# Designing a nanobody against a 4Fe-4S ferredoxin domain protein

The target is a bacterial 4Fe-4S ferredoxin iron-sulfur binding domain protein, possibly just one domain of it.

Target sequence: MNKKYAMAYIVDRCVDCKACMVACKAEWEVPADHFRTHIDTGISPDRSVNMRMHFLPNQCNHCDDAPCVTVCPTKASHKREDGVVYVTRSRCVGCKYCIVSCPYDARFFNHDLGVAEKCTFCLPRITEGLEPACVTTCPGNVRVFGDLNDQDSEISLLLKDAAEKHYKVWKLREDIGTRPNIYYIQK

Starting nanobody, numbered sequentially along the chain: QVQLQESGGGSVQPGGSLTLSCAASGYTSSIYMQGWFRQAPGKENEGVAAILVDPKKITYADSVKGRFTISRDNAKDTVYLRMNSLKPEDTAIYYCASLQPGESPRPLPLYWGQGTQVTVSS

Predicted complex (target, then binder):
């Protein structure tokens, strides 16, 4: 069975230390004015919980029905069998349609390389059995990465526990039909 | 059925202007994104300009920025590309494209027009 990589954020644990942002930039030499992951200040989802300030990590949602893949004229942007949405740089012609189509603002244009750039779930690291740099560096263990097709994976067990305990679990902009793979969890 | 109808193509001298339009019909709900691609002979498709409907976001290819303007008439689901200061390298077939939100079981569908020729020659 192919892997299905995803990420979950236990948002109650985030204290806005920005270690994840720095580790990602250092690992991938992300340009000074851009980030593959951010921490935003937000309010809990409006429908079922008390209004509280939260620090909300974000990144590419590695969508199952990704608009960035659909609009790419050369298939430089594609979805891998393991669920990672990836940009093959040699095929990218720099049209920027993927950037504007993303409802998460997860992509930017790298002017030095002439291509679109985004979070890759740290693909070179995870193919060697390591975790993404943002996961490894997080002192609060906010970020949980793993294979949703593995019932014993940490992320699978976390999502099962959250459902059993009736914690608030949500995804961003599901209304668009992207089928995102980043889960937000709040007690 | 979704249909896209381009118009406004033609021949102009360098420095001239053209406005392309693309009327979309057959939609009963919102459109997520509309835009223009072009293909010159022997080259790959190039994105020219695009507009995301809500929230509104606009992008242009670097080669046309400052010369081309994309706009949209929300009431008519019609997108326009005003092209000023045209150059011979702008010669291409221009295609309108429209992306609609996904509805199960269909992913986000991308619709294309048949294209309209723009020729800039001295």
């Amino acid at each position: 069975m192919n892997k299905k990589y995803a990420m979950a954020y236990i948002v109650d644990r985030c204290v806005d230390c920005k270690a994840c942002m720095v580790a990602c930039k250092a690992e991938w030499e992300v340009p000074a004015d851009h980030f593959r992951t951010h921490i935003d200040t937000g309010i809990s989802p409006d429908r079922s919980v008390n209004m509280r300030m939260h620090f909300l990590p974000n990144q590419c949602n590695h969508c199952d029905d990704a608009p960035c893949v659909t609009v790419c004229p050369t298939k430089a942007s594609h979805k891998r069998e393991d669920g990672v949405v990836y940009v093959t740089r040699s095929r990218c012609v720099g049209c920027k349609y993927c950037i504007v189509s993303c409802p998460y603002d997860a992509r930017f244009f790298n002017h030095d390389l002439g291509v679109a750039e985004k979070c890759t779930f740290c693909l070179p690291r995870i193919t060697e059995g390591l975790e993404p740099a943002c996961v490894t560096t997080c002192p609060g263990n906010v970020r949980v990465f793993g294979d949703l097709n593995d019932q014993d994976s940490e992320i699978s067990l976390l999502l099962k526990d959250a459902a059993e305990k009736h914690y608030k679990v949500w995804k961003l902009r599901e209304d668009i039909g992207t089928r995102p793979n980043i889960y937000y969890i709040q007690k | 059925q979704v249909q896209l109808q381009e118009s406004g193509g033609g021949s102009v001298q360098p420095g001239g202007s053209l406005t392309l339009s693309c009327a979309a019909s057959g939609y009963t709900s919102s459109i997520y994104m509309q835009g223009w691609f072009r293909q010159a002979p022997g080259k790959e498709n190039e994105g020219v300009a695009a507009i995301l409907v809500d929230p509104k976001k606009i992008t242009y290819a670097d080669s046309v920025k400052g010369r081309f303007t994309i706009s949209r008439d929300n009431a008519k689901d019609t997108v326009y590309l005003r092209m000023n200061s045209l150059k011979p390298e702008d010669t291409a077939i221009y295609y309108c494209a429209s992306l609609q939100p996904g509805e199960s079981p269909r992913p986000l569908p991308l619709y294309w027009g048949q294209g309209t020729q723009v020729t800039v020659s001295s």

All structures and effects described here come from computation, not from experiment.

## 1. Y32F and L108E

What happens when the binder takes Y32F in CDR1 and L108E in CDR3? The pair is predicted to be very harmful, and the mutant cannot be placed reliably on the target. Tyr32 hydrogen-bonds to the backbone of target Ser101, using a hydroxyl that phenylalanine lacks. Leu108 lies against target Asp65 and Pro67, where glutamate could be repelled by the aspartate.

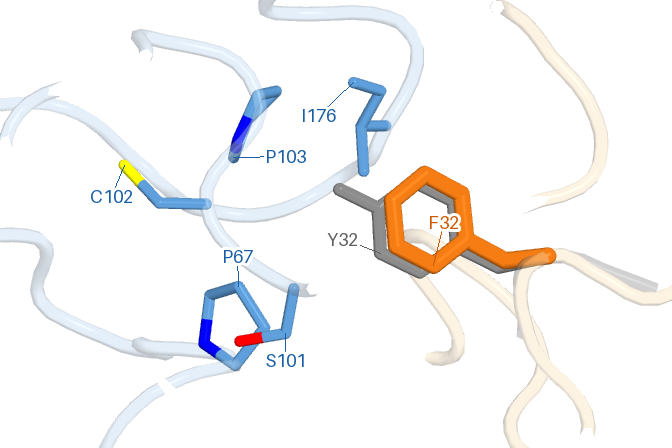
Y32F, laid onto the earlier pose near target Ser101 and Ile176, with the old side chain gray, the new one orange and target residues blue. Here and below, any dashes link polar atoms that lie close in one sampled model; some don't hold up in repeat predictions, and the text doesn't count them.

## 2. A50V and P55W

How does CDR2 respond to A50V with P55W? The calculation disfavors this mutant and finds no dependable binding position. Ala50 sits against target Tyr97 and Val100, where a branched side chain may not fit. Pro55 only grazes target Arg173, so tryptophan has little existing contact to build on.

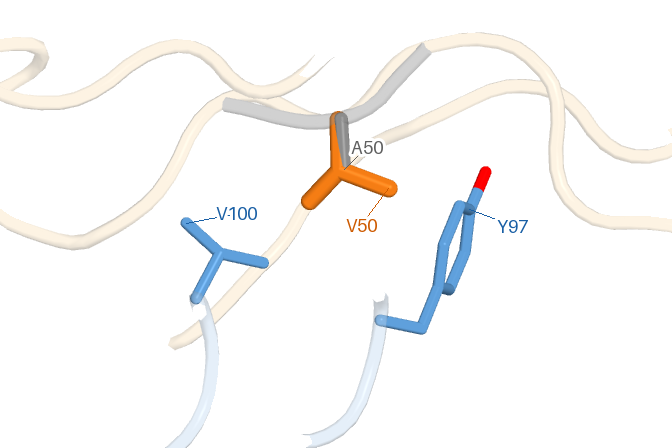
A50V, laid onto the earlier pose beside target Tyr97 and Val100.

## 3. G35V and G102N

Can two glycines take side chains, through G35V in CDR1 and G102N in CDR3? The change is expected to reduce affinity, and the pose becomes uncertain. Gly35 brushes target Tyr97, perhaps leaving little room for valine. Gly102 forms a backbone-to-backbone hydrogen bond with target Ile176, which may depend on glycine's conformational freedom.

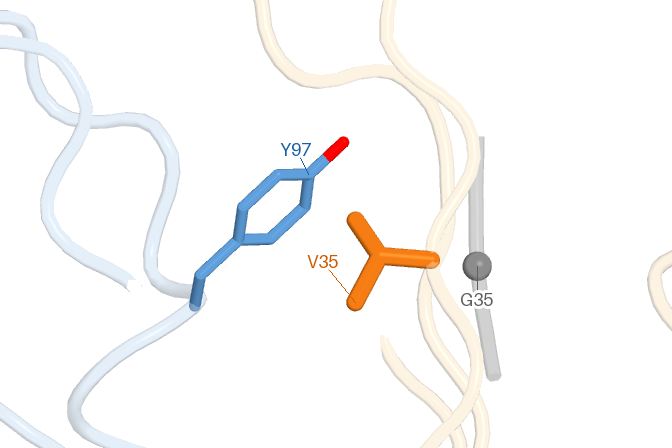
G35V beside target Tyr97.

## 4. A50L and L108H

What about A50L together with L108H? This mutant is strongly disfavored by the calculation, with no trustworthy complex to inspect. Leucine might crowd target Tyr97 and Val100, which alanine already reaches. Histidine is more polar than Leu108 and may be a poorer partner for the ring of target Pro67.

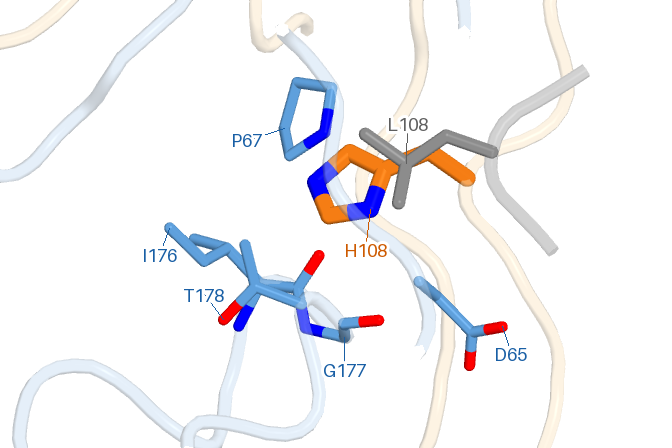
L108H with target Asp65, Pro67 and Ile176 to Thr178.

## 5. L52E and G102V

How does the binder fare with L52E in CDR2 and G102V in CDR3? A large reduction in affinity is expected, and no clear pose emerges. Leu52 lightly touches target Val100, a nonpolar neighbor that cannot compensate a charge. Valine at 102 could strain the backbone that bonds to target Ile176.

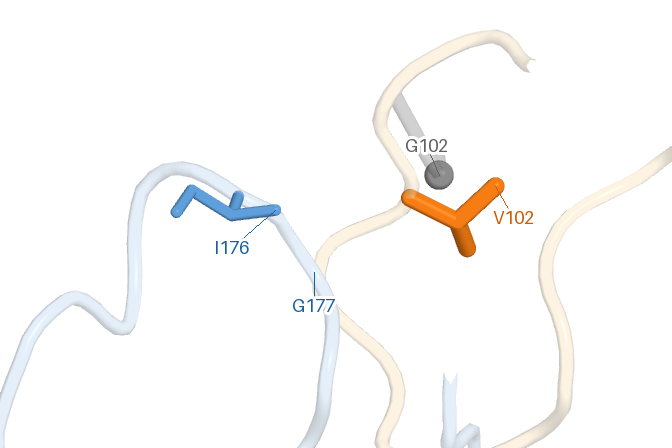
G102V, laid onto the earlier pose near target Ile176 and Gly177.

## 6. G102D and L108K

What follows from adding opposite charges to CDR3, with G102D and L108K? They are predicted to be very harmful together, leaving the binder's placement unresolved. Lysine could in principle pair with target Asp65, but it gives up leucine's compact nonpolar surface beside Pro67. Aspartate, meanwhile, would bring a charge close to the hydrophobic target Ile176.

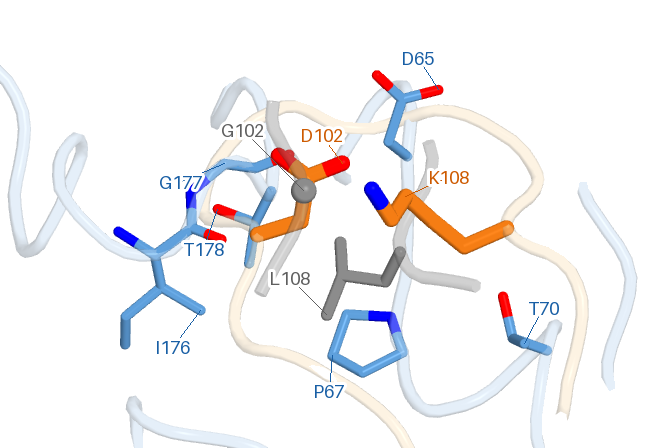
L108K and G102D, laid onto the earlier pose near target Asp65, Pro67 and Ile176.

## 7. P101R and L108F

Do P101R and L108F suit CDR3? The pair is expected to enhance affinity, and this mutant becomes the best design so far.

Phe108 keeps leucine's contacts with target Asp65 and Pro67 and also reaches Ile176, Gly177 and Thr178, suggesting that a broad ring covers this patch better. Arg101 rests against target Ile176, which proline only skimmed, though it approaches the like-charged target Arg173.

Elsewhere, binder Asp54 gains a salt bridge to that arginine, Pro55 meets target Pro103, and Lys57 bonds to the backbone of target Cys102. Gly102 loses its hydrogen bond. Neither replacement can be credited alone.

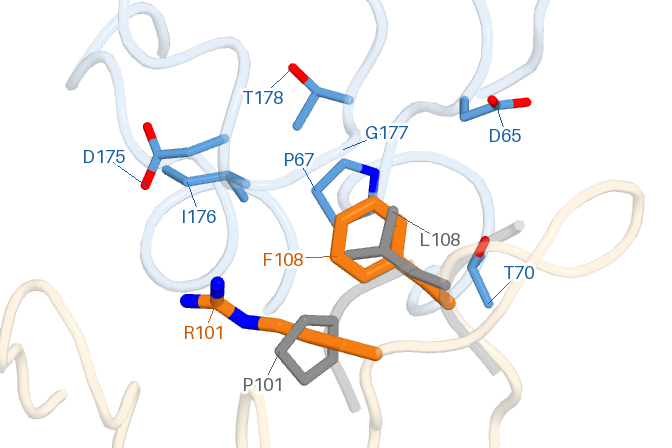
L108F and P101R with target Asp65, Pro67, Thr70 and Asp175 to Thr178.

## 8. G35W and L110Q

With P101R and L108F in place, what do G35W and L110Q do? The calculation strongly disfavors them and cannot settle on a pose. Gly35 now has no consistent target contact, and Leu110 in CDR3 only grazes target Thr70. Lost contacts therefore explain little, although tryptophan may be too bulky for a glycine site.

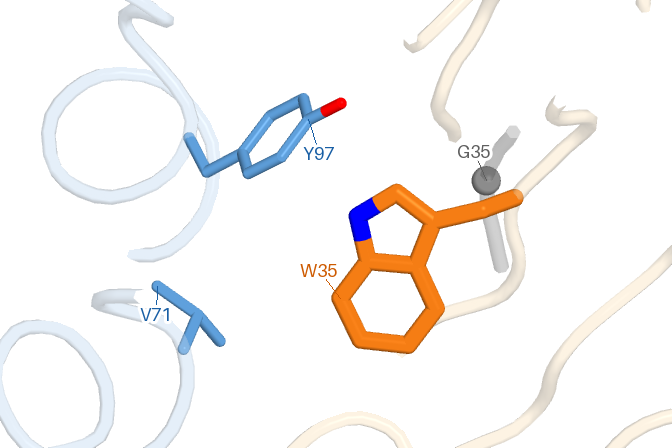
G35W near target Val71 and Tyr97.

## 9. L52Y and L99P

Is there a place for L52Y in CDR2 and L99P in CDR3? This combination is predicted to be very harmful, and its binding mode is uncertain. Leu52 sits at the edge of target Val100 and Ser101, where tyrosine might be too large. Leu99 makes a hydrophobic contact with target Val71, which proline could lose while also bending the loop.

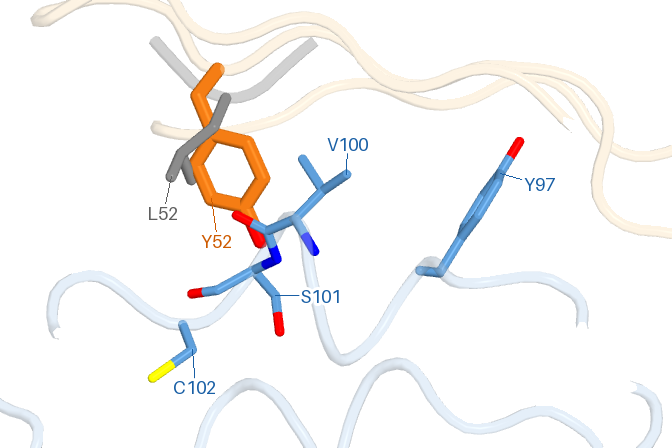
L52Y, laid onto the earlier pose near target Tyr97, Val100, Ser101 and Cys102.

## 10. L52D and F108I

What is the effect of L52D with F108I? Predicted affinity falls sharply, and no reliable pose remains. Aspartate puts a charge near target Val100, as glutamate did earlier. Isoleucine is hydrophobic but probably cannot span the target from Asp65 and Pro67 to Thr178 as the phenylalanine ring does.

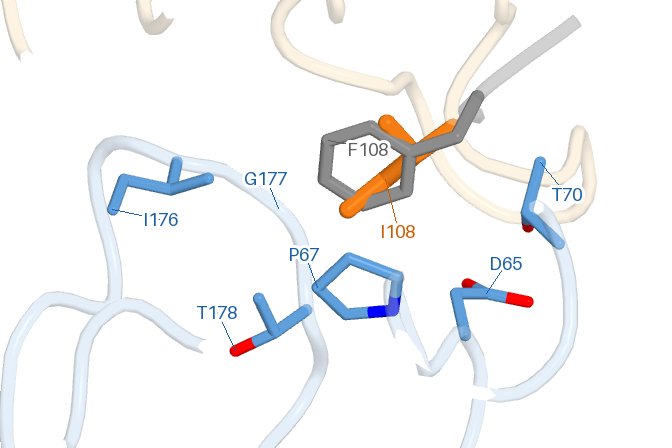
F108I with target Asp65, Pro67, Thr70 and Ile176 to Thr178.

## 11. P55G and P109Q

What if two prolines go, through P55G in CDR2 and P109Q in CDR3? The calculation favors this mutant, which carries forward as the best design so far.

The local contacts hardly explain why: Gly55 gives up proline's contact with target Pro103, and Gln109 gains only a light touch on target Thr70. Greater flexibility may let the loops settle differently. Binder Met33 now lies against target Tyr97 and Val100, and Lys57 adds a hydrogen bond to the Val100 backbone.

Binder Arg101 no longer sits close to target Arg173, which may relieve repulsion. However, the Asp54 salt bridge is lost, as is a contact between Tyr32 and target Pro67.

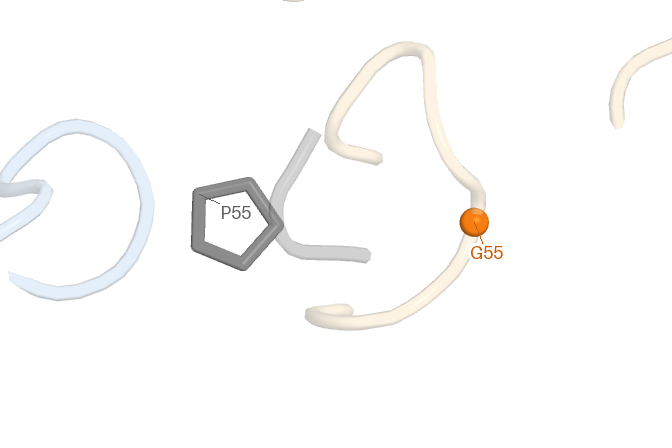
P55G, with the old binder laid onto the new pose and no target residue close enough to draw.

## 12. K57R and E103P

How do K57R in CDR2 and E103P in CDR3 compare with that design? They are predicted to be harmful. Lys57 hydrogen-bonds to the backbone of target Ile99, Val100 and Cys102 and forms a salt bridge with Asp105. Arginine keeps the salt bridge but loses the bond to Val100, so lysine's compact tip may fit better. Binder position 103 has no steady contact either way, though proline could alter the loop.

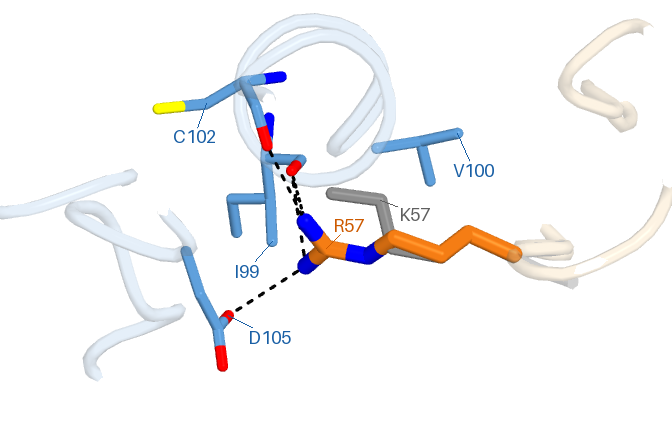
K57R with target Ile99, Val100, Cys102 and Asp105.

## 13. M33L and Q34M

Does CDR1 accept M33L with Q34M? The mutant is expected to reduce affinity. Leu33 still meets target Val100 and Ser101 but loses Tyr97, which methionine's longer, flexible chain reaches. Position 34 stays off the interface, so any effect there is probably indirect.

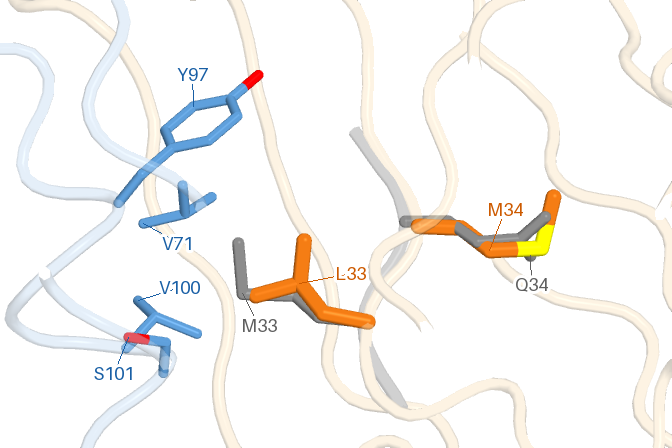
M33L and Q34M near target Val71, Tyr97, Val100 and Ser101.

## 14. Q100V and P107R

What do Q100V and P107R bring to CDR3? They are predicted to be harmless but offer no clear gain, so the best design so far stays. Where Pro107 only brushes target Asp65, Arg107 lies against it and hydrogen-bonds through its own backbone, using an NH that proline lacks. No salt bridge appears despite the opposite charges. Binder position 100 makes no steady contact before or after.

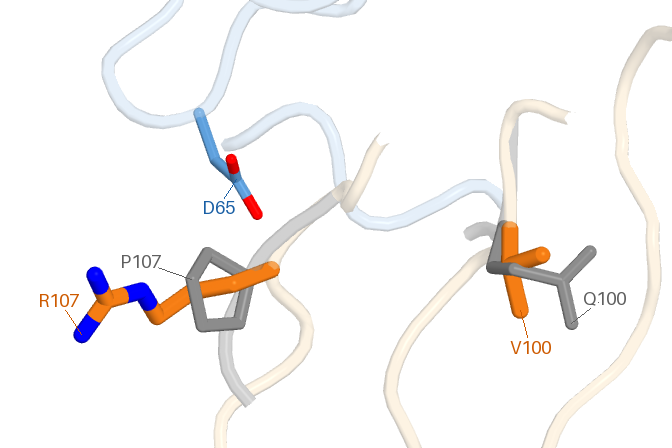
P107R and Q100V with target Asp65.

## 15. I58T and P107R

And if P107R is paired instead with I58T in CDR2? This version is disfavored by the calculation. Arg107 again lies against target Asp65, now without the hydrogen bond. Thr58 grazes target Val100 just as isoleucine does. Comparison with the previous mutant casts suspicion on I58T, but the contacts offer little explanation.

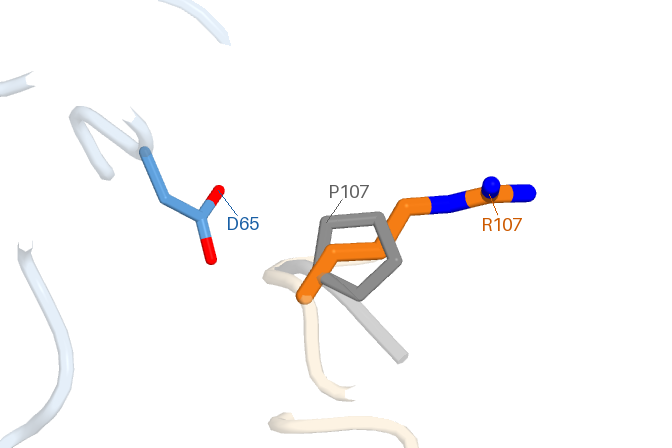
P107R beside target Asp65.

## 16. A50M and L99V

How do A50M and L99V play out? Together they are expected to reduce affinity. Leu99 rests on target Thr70 and Val71, while the shorter valine scarcely reaches them. Met50 keeps alanine's contact with target Tyr97, but binder Met33 loses its own, possibly through crowding.

Binder Lys65 also approaches the like-charged target Lys96. New contacts from Tyr32 to target Pro67 and from Thr59 to target Tyr97 apparently do not compensate.

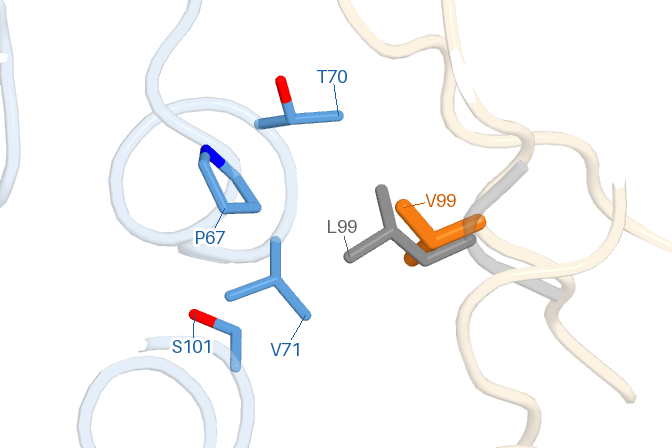
L99V near target Pro67, Thr70, Val71 and Ser101.

## The final design

The best design overall is mutant 11, carrying P55G, P101R, L108F and P109Q. The calculation strongly favors it over the start, with moderate confidence in the modelled interface.

Final sequence: QVQLQESGGGSVQPGGSLTLSCAASGYTSSIYMQGWFRQAPGKENEGVAAILVDGKKITYADSVKGRFTISRDNAKDTVYLRMNSLKPEDTAIYYCASLQRGESPRPFQLYWGQGTQVTVSS

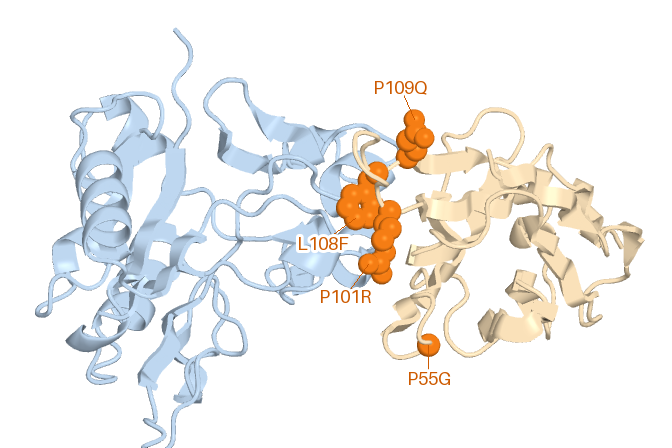
The final complex, with the target pale blue, the binder pale orange and the side chains that differ from the start as orange spheres.

## What this target wants

The predictions favor nonpolar coverage of the target's helical Tyr97 and Val100. The binder supplies it with a flexible Met33, a small Ala50, Leu52 and framework Phe37, while the backbones of Trp36 and Ala49 hydrogen-bond to Tyr97. In CDR3, they favor leucine at 99 against target Thr70 and Val71, and phenylalanine at 108 across Asp65, Pro67, Thr70 and Thr178.

The favored design also has well-matched polar groups. Binder Tyr32 bonds to the backbone of target Ser101, Lys57 engages the backbone around Val100 and the charge of Asp105, and Asp62 pairs with target Lys96.

The predictions argue against enlarging binder Gly35, Ala50 or Gly102, placing acids at 52, putting charged or polar residues at 108, and shortening the side chains at 33 or 99. Because every replacement was tested with a partner, these preferences for individual positions remain inferences.